Scientist: How does a binder grip an exposed strand edge, with backbone groups to pair, greasy patches to cover and charges nearby? That is the problem on RPABC3, a subunit shared by RNA polymerases I, II and III, here from Sordariomycetes.

The target is: MAGLGSDAQLFEDNFRVHKLSDKKYDRVDRIYATSEDKSIEITLDINNELFPCKEGDELNMLIATSLHYDGTKDDERGWRDVAKMGASEGSLADQYDYVCYGKIYKFEDGEDGQTIKAYISFGGLLMSLVGPYKKLTPLRVEYVYLLVRRR

The starting 93-residue minibinder is: QLLILDDDDDYLILDDDIEIYIKEDNDELEVYVKANADHLDEVFEAFFEIRDDLEVEFGDEGDDVELFMTFARDPEDPDEWIIFATLTRRKKR

Predicted structure:
């Protein structure tokens, strides 16, 4: 398993916001951010009432399939049994400031053949990641949480 | 604060620390919840249960229901969470 906290934690990195788009919707900003080693570029639509961002912000981002620390996966029916969120251990979301639940729905090969682009929908809020296949290969077409915190 | 929504949508009634507002528009249900952290898992359970119920209702027509959520702590009261959720009907013919 990678150096993440569990099998359910698929991707983690730190990003710096270098641009916000001129979005026409009042409650949504599109941010553009680059990882510290500059190998990964993201675009992310955010709810700017819940999580306002500005250029220069530094963010930690985690993509996971479960909010449990031990990585026990949520499923359609398992949420009912796990609705107490591990009363003995708490929720991964407690460590973060902004969380989205949605679906990784598409992958494209990068132009250089060594990168991959992943697309994630959180309904009206979209995300893309472009980076080395080594860092992004754990991502698959499935439902995920995106967890974001300020550094 | 217990709120009871008087409309034709599904709703969740919880104790005094939970506020729920529901808006239905065509094939989409938009839900706003403000809830104490102690109730967050109950809110998530309710959203998945609503999705399951809607999938049964629309399953005869082959339609799926997708749940999306965005949630964060209230910056003015960190013990409270604000959740925006949408349940969207998608035709799969």
């Amino acid at each position: 398993m990678a150096g993440l906290g569990s099998d359910a934690q698929l991707f983690e990195d730190n990003f710096r916001v270098h641009k916000l788009s001129d979005k026409k919707y009042d409650r949504v900003d599109r941010i553009y951010a680059t990882s510290e080693d500059k190998s990964i570029e993201i675009t992310l639509d955010i709810n700017n009432e819940l999580f306002p961002c500005k250029e220069g912000d530094e963010l930690n981002m985690l993509i996971a399939t479960s909010l449990h620390y031990d990585g026990t996966k949520d499923d359609e029916r398992g949420w009912r049994d796990v609705a107490k969120m591990g009363a003995s251990e708490g929720s991964l979301a407690d460590q973060y400031d902004y969380v989205c639940y949605g679906k990784i729905y598409k992958f494209e090969d990068g132009e250089d053949g060594q990168t991959i682009k992943a697309y994630i929908s959180f309904g009206g809020l979209l995300m893309s990641l472009v980076g080395p296949y080594k860092k992004l290969t754990p991502l698959r077409v499935e439902y995920v949480y995106l967890l974001v915190r300020r550094r | 604060q217990l709120l009871i929504l008087d409309d034709d949508d599904d709703y969740l009634i919880l104790d005094d620390d939970i506020e729920i507002y529901i808006k239905e528009d065509n094939d989409e249900l938009e839900v706003y919840v403000k809830a104490n952290a102690d109730h967050l898992d109950e809110v998530f359970e309710a959203f998945f249960e609503i999705r399951d119920d809607l999938e049964v209702e629309f399953g005869d027509e082959g339609d799926d229901v997708e749940l999306f959520m965005t949630f964060a702590r209230d910056p003015e009261d960190p013990d409270e969470w604000i959740i925006f959720a949408t349940l969207t009907r998608r035709k799969k013919r």

Colleague: Its third strand pairs with target Val99 and Tyr101, flanked by its first helix and fourth strand. All structures and effects here are computed by comparing modelled interfaces, not measured. Mutations are always in the binder, and the reference is the best design so far.

Scientist: Binder Leu67 grazes target Tyr101, and Phe84 rests on target Leu50. Does Leu67→Glu/Phe84→Thr hold on more tightly?

Colleague: Seemingly not; its predicted grip loosens greatly, with no reliable pose. Losing two hydrophobic side chains may be responsible.

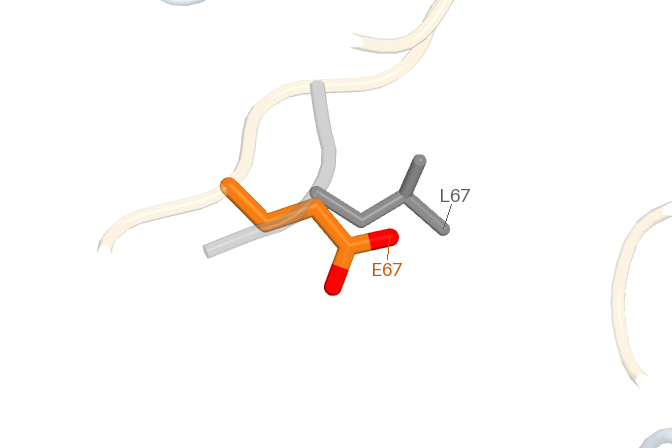
Leu67→Glu laid onto the earlier pose, with old side chain gray, new orange, and no target residue (blue elsewhere) near enough to draw. The close-ups each come from a single predicted structure, whose polar contacts are dashed; the description keeps to bonds found in a majority of the models.

Scientist: Is Phe48→Thr/Arg51→Lys/Phe84→Ile neutral? Binder Phe48 lies against target Trp79 and Tyr101, while Arg51 brushes target Glu76 and Tyr101.

Colleague: No, it is predicted to be very detrimental. The pose shifts, and binder Thr48 and Lys51 lack steady contact, though Ile84 keeps target Leu50. Threonine is probably too small for that aromatic pair.

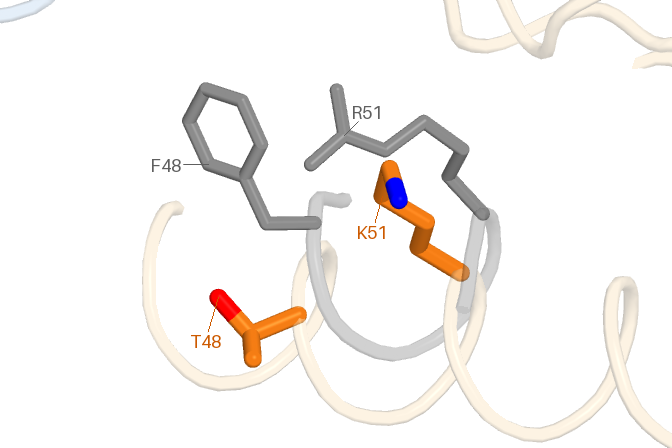
Phe48→Thr/Arg51→Lys, with the old binder laid onto the new pose and no target residue near enough to draw.

Scientist: Binder Phe68 covers target Gly102, Ser121, Phe122 and Gly123. How does Phe68→Leu/Phe84→Trp compare with the reference?

Colleague: It should bind far more weakly, and has no dependable pose. Glycines expose flat backbone that may favor a ring, though the bulky tryptophan could also contribute.

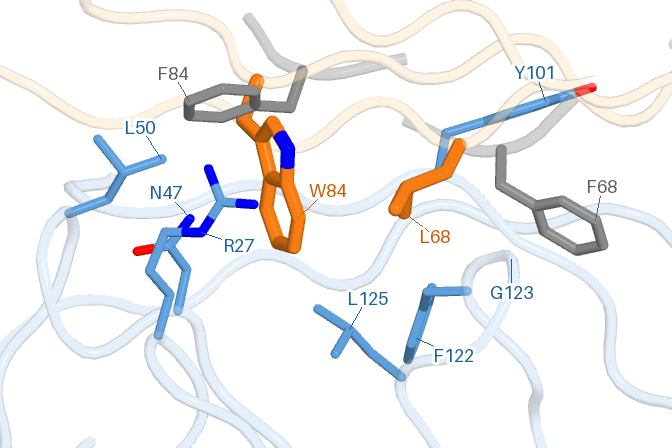
Phe68→Leu/Phe84→Trp with target Leu50, Phe122 and Gly123.

Scientist: Does Asp41→Tyr/Glu45→Lys/Phe71→Ile reduce binding? The old residues touch target Ala83, Arg80, and Ala93 plus Val99, respectively.

Colleague: Yes, the predictions say so. Binder Tyr41 meets target Met85, Lys45 skims target Trp79, and Ile71 keeps target Val99. Binder Trp81 and Phe84 lose their contacts, which may explain it, but no mutation is isolated.

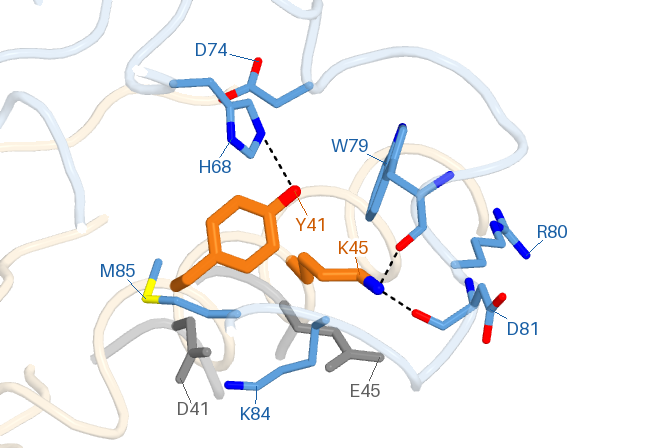
Asp41→Tyr/Glu45→Lys with target Trp79, Arg80 and Met85.

Scientist: Would you expect Glu45→Lys/Thr70→Gln to help? Binder Glu45 leans on target Arg80, and Thr70 on target Tyr98 and Cys100.

Colleague: Yes, it should help, and it becomes the reference. Binder Lys45 lies on target Trp79. Binder Gln70 contacts target Cys100 and Leu125 and hydrogen-bonds to the target's Phe122 backbone. Its longer reach plausibly helps, though the pair shares the credit.

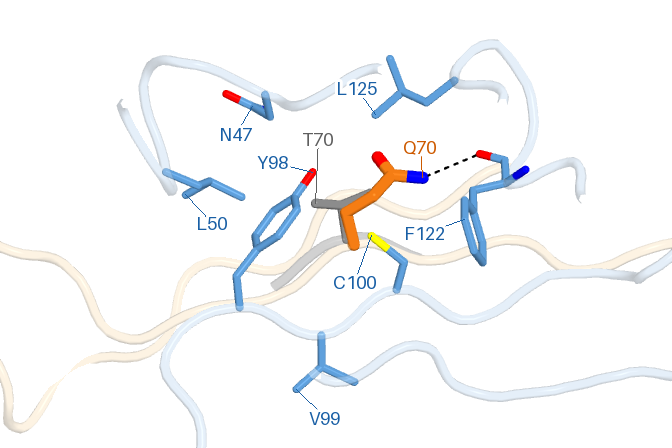
Thr70→Gln with target Cys100, Phe122 and Leu125.

Scientist: What happens with Glu66→Leu/Phe68→Ile? Binder Glu66 just reaches target Lys103 and Tyr143, and Phe68 covers the glycine patch.

Colleague: Predicted binding falls sharply, leaving no trustworthy pose. Again, a branched side chain may substitute poorly for the flat ring.

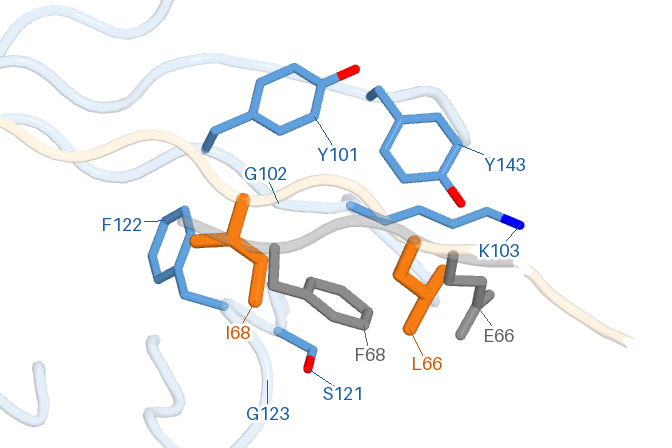
Glu66→Leu/Phe68→Ile laid onto the earlier pose, with target Gly102, Lys103, Gly123 and Tyr143.

Scientist: Binder Asp41 touches target Ala83, Phe71 touches target Met85 and Val99, and Arg73 forms a salt bridge with target Asp94. Does Asp41→Leu/Phe71→Trp/Arg73→Lys grip more tightly?

Colleague: Seemingly not; its modelled grip is much looser. Binder Leu41 keeps target Ala83 and Trp71 reaches target Leu67 and Tyr145, but Lys73 loses the salt bridge. That loss, or crowding by tryptophan, could be the cause.

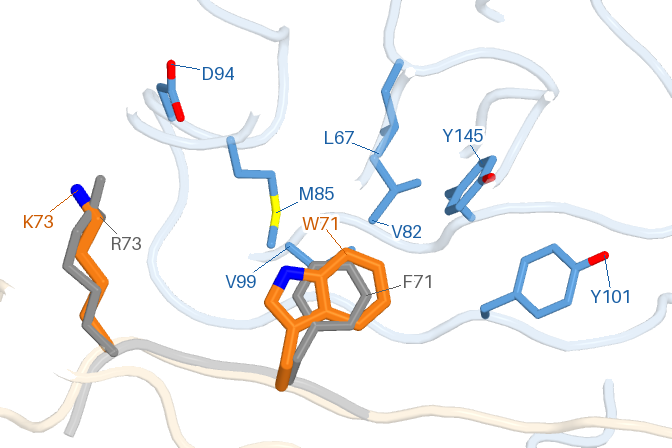
Phe71→Trp/Arg73→Lys with target Leu67, Asp94, Val99 and Tyr145.

Scientist: Is Phe44→Met/Phe71→Ile/Pro75→Lys neutral? Binder Phe44 sits on target Val82 and Met85, Phe71 on target Met85 and Val99, and loop residue Pro75 has no steady partner.

Colleague: No, it is predicted to be beneficial, and becomes the reference. Binder Met44 reaches target Leu67 and Tyr145, Ile71 stays paired with target Val99, and Lys75 meets target Pro52. Flexible methionine may fit well beside the smaller isoleucine. That isoleucine also appeared in a weaker mutant, so context likely matters.

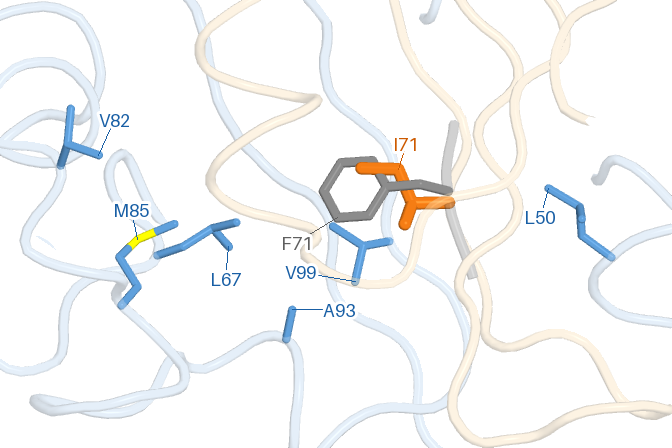
Phe71→Ile with target Leu67, Met85 and Val99.

Scientist: Binder Glu66 now hydrogen-bonds to target Tyr143, and Met69 both pairs with and lies against target Tyr101. How does Glu66→Asp/Met69→Ala compare?

Colleague: It is expected to bind more weakly. The hydrogen bonding survives at both positions, but alanine no longer covers the target's Tyr101 ring, suggesting that side-chain contact matters too.

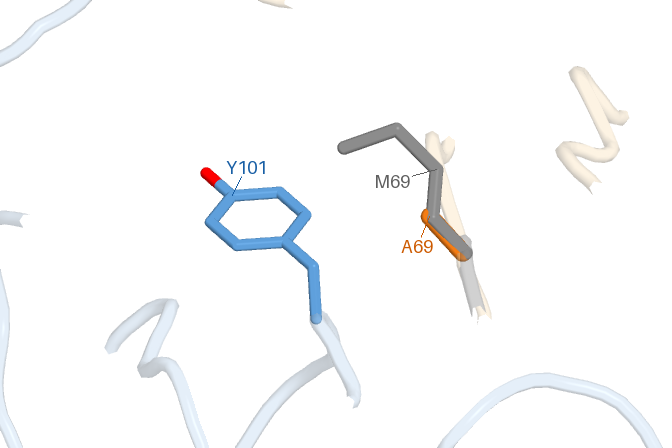
Met69→Ala with target Tyr101.

Scientist: Does Glu66→Ala/Phe68→Asp reduce binding? These replace the partners of target Tyr143 and the glycine patch.

Colleague: Yes, severely in the predictions. Binder Ala66 loses contact, Asp68 keeps only target Phe122 and Gly123, and Gln70 loses its backbone hydrogen bond. Burying a carboxylate there is probably costly.

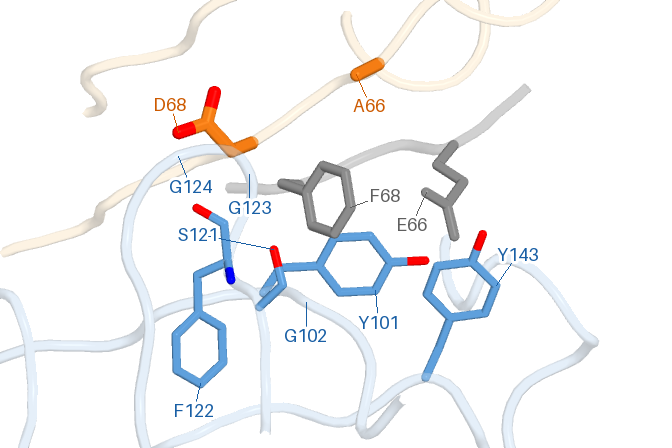
Glu66→Ala/Phe68→Asp with target Phe122, Gly123 and Tyr143.

Scientist: Should Val33→Ala/Leu40→Ile/Asp41→Leu help? Binder Val33 has no steady contact, while Leu40 and Asp41 graze target Ala93 and Met85, respectively.

Colleague: No, it should hinder engagement. Binder Leu41 gains target Leu67, Met85 and Ser91, but Arg73 trades its salt bridge for backbone bonds, perhaps a poor exchange.

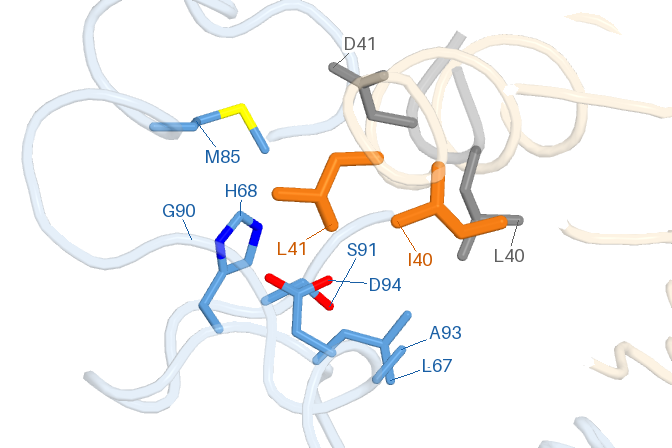
Leu40→Ile/Asp41→Leu with target Leu67, Met85, Ser91 and Asp94.

Scientist: And what happens with only Leu40→Ile/Asp41→Leu, replacing those same light contacts?

Colleague: Predicted binding still decreases, so the drop doesn't require Val33→Ala. Binder Ile40 meets target Ala93, and Leu41 meets target Leu67, Trp79 and Ser91. These contacts don't explain the loss.

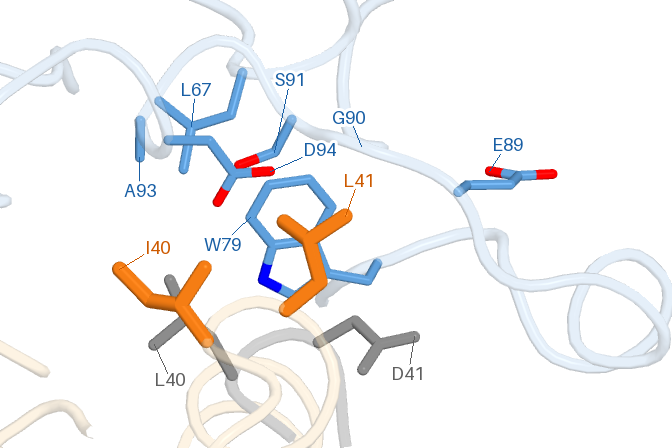
Leu40→Ile/Asp41→Leu with target Leu67, Trp79, Ser91 and Ala93.

Scientist: Does Asp15→Ile/Ala35→Ile/Phe84→Lys hold tighter? Of these, only binder Phe84 has a steady partner, target Leu50.

Colleague: Seemingly not; its predicted grip loosens. Binder Lys84 merely brushes target Asn47, Met44 loses both partners, and Phe48 leaves target Tyr101. Lysine may suit the leucine patch poorly, or the isoleucines may disturb the binder.

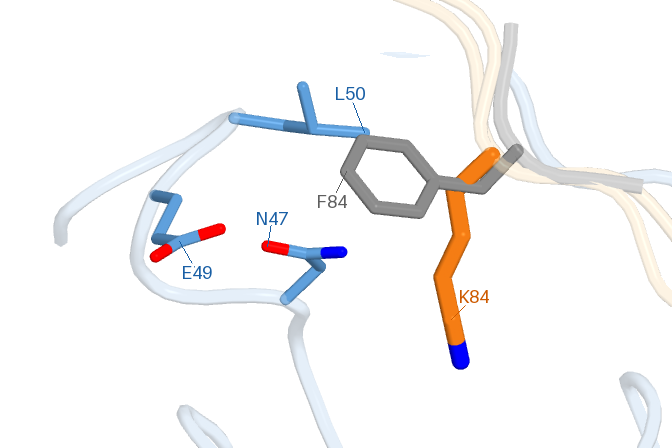
Phe84→Lys with target Asn47, Glu49 and Leu50.

Scientist: Is Asp41→Leu/Met69→Val/Trp81→Leu neutral? The old residues graze target Met85, cover target Tyr101 and touch target Ala93, respectively.

Colleague: Yes, about neutral as modelled, so the reference stays. Binder Val69 keeps both contacts with target Tyr101, and Leu41 gains target Leu67 and Ser91. Binder Leu81 loses contact and Arg73 again swaps its salt bridge for backbone bonds. Gains and losses may cancel.

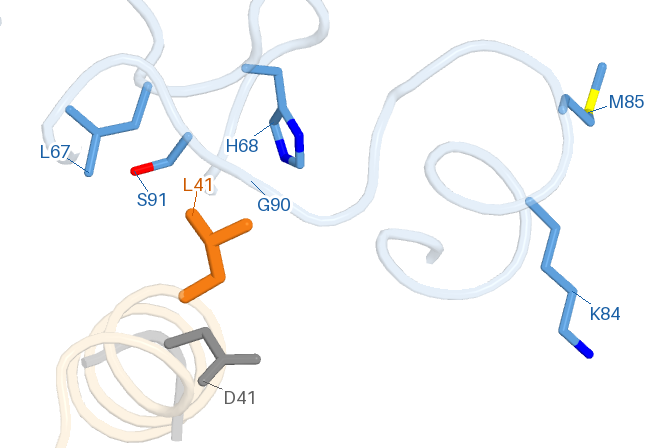
Asp41→Leu with target Leu67, Met85 and Ser91.

Scientist: How does Asp38→Thr/Asp41→Leu compare? Binder Asp38 is in a loop without steady contact, and Asp41 skims target Met85.

Colleague: It should bind more weakly. Binder Leu41 reaches target Val82 and Ser91, but Arg73 loses its salt bridge and Phe84 leaves target Leu50, possibly outweighing the gain.

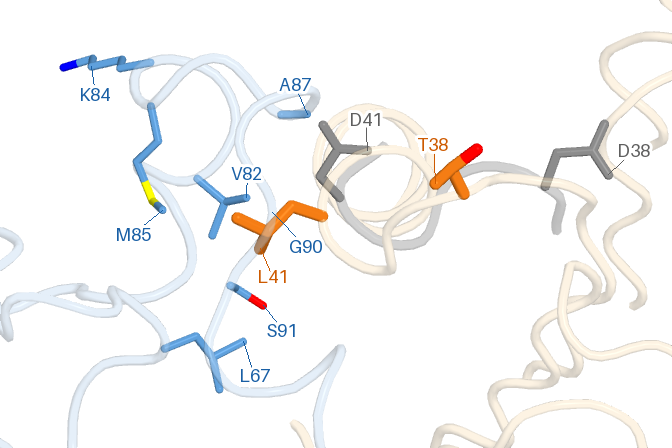
Asp38→Thr/Asp41→Leu with target Val82 and Ser91.

Scientist: Which design is best overall?

Colleague: The one carrying Phe44→Met/Glu45→Lys/Thr70→Gln/Phe71→Ile/Pro75→Lys, with a confidently modelled interface and far better predicted binding than the start.

Its sequence is: QLLILDDDDDYLILDDDIEIYIKEDNDELEVYVKANADHLDEVMKAFFEIRDDLEVEFGDEGDDVELFMQIARDKEDPDEWIIFATLTRRKKR

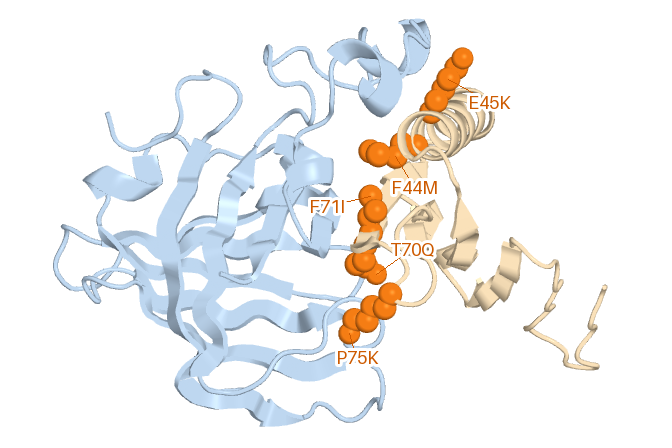
The final complex, target pale blue and binder pale orange, with side chains changed from the start as orange spheres.

Scientist: So what does this target want?

Colleague: The predictions favor a binder strand pairing with target Tyr101 and Val99 through positions 69 and 71, with methionine or perhaps valine at 69 and isoleucine at 71. Along that strand, they favor Phe68 over the target's glycines, Gln70 reaching the target's Phe122 backbone, and Arg73 beside target Asp94.

Around it, they favor binder Phe48 against target Trp79 and Tyr101, Met44 against target Leu67 and Tyr145, and Phe84 on target Leu50, with Lys45 and Lys75 at the rim. They discourage replacing those phenylalanines, shrinking position 69 to alanine or enlarging 71 to tryptophan, and no mutant with a greasier position 41 improves. Since the mutations came in groups, each single-position preference remains an inference.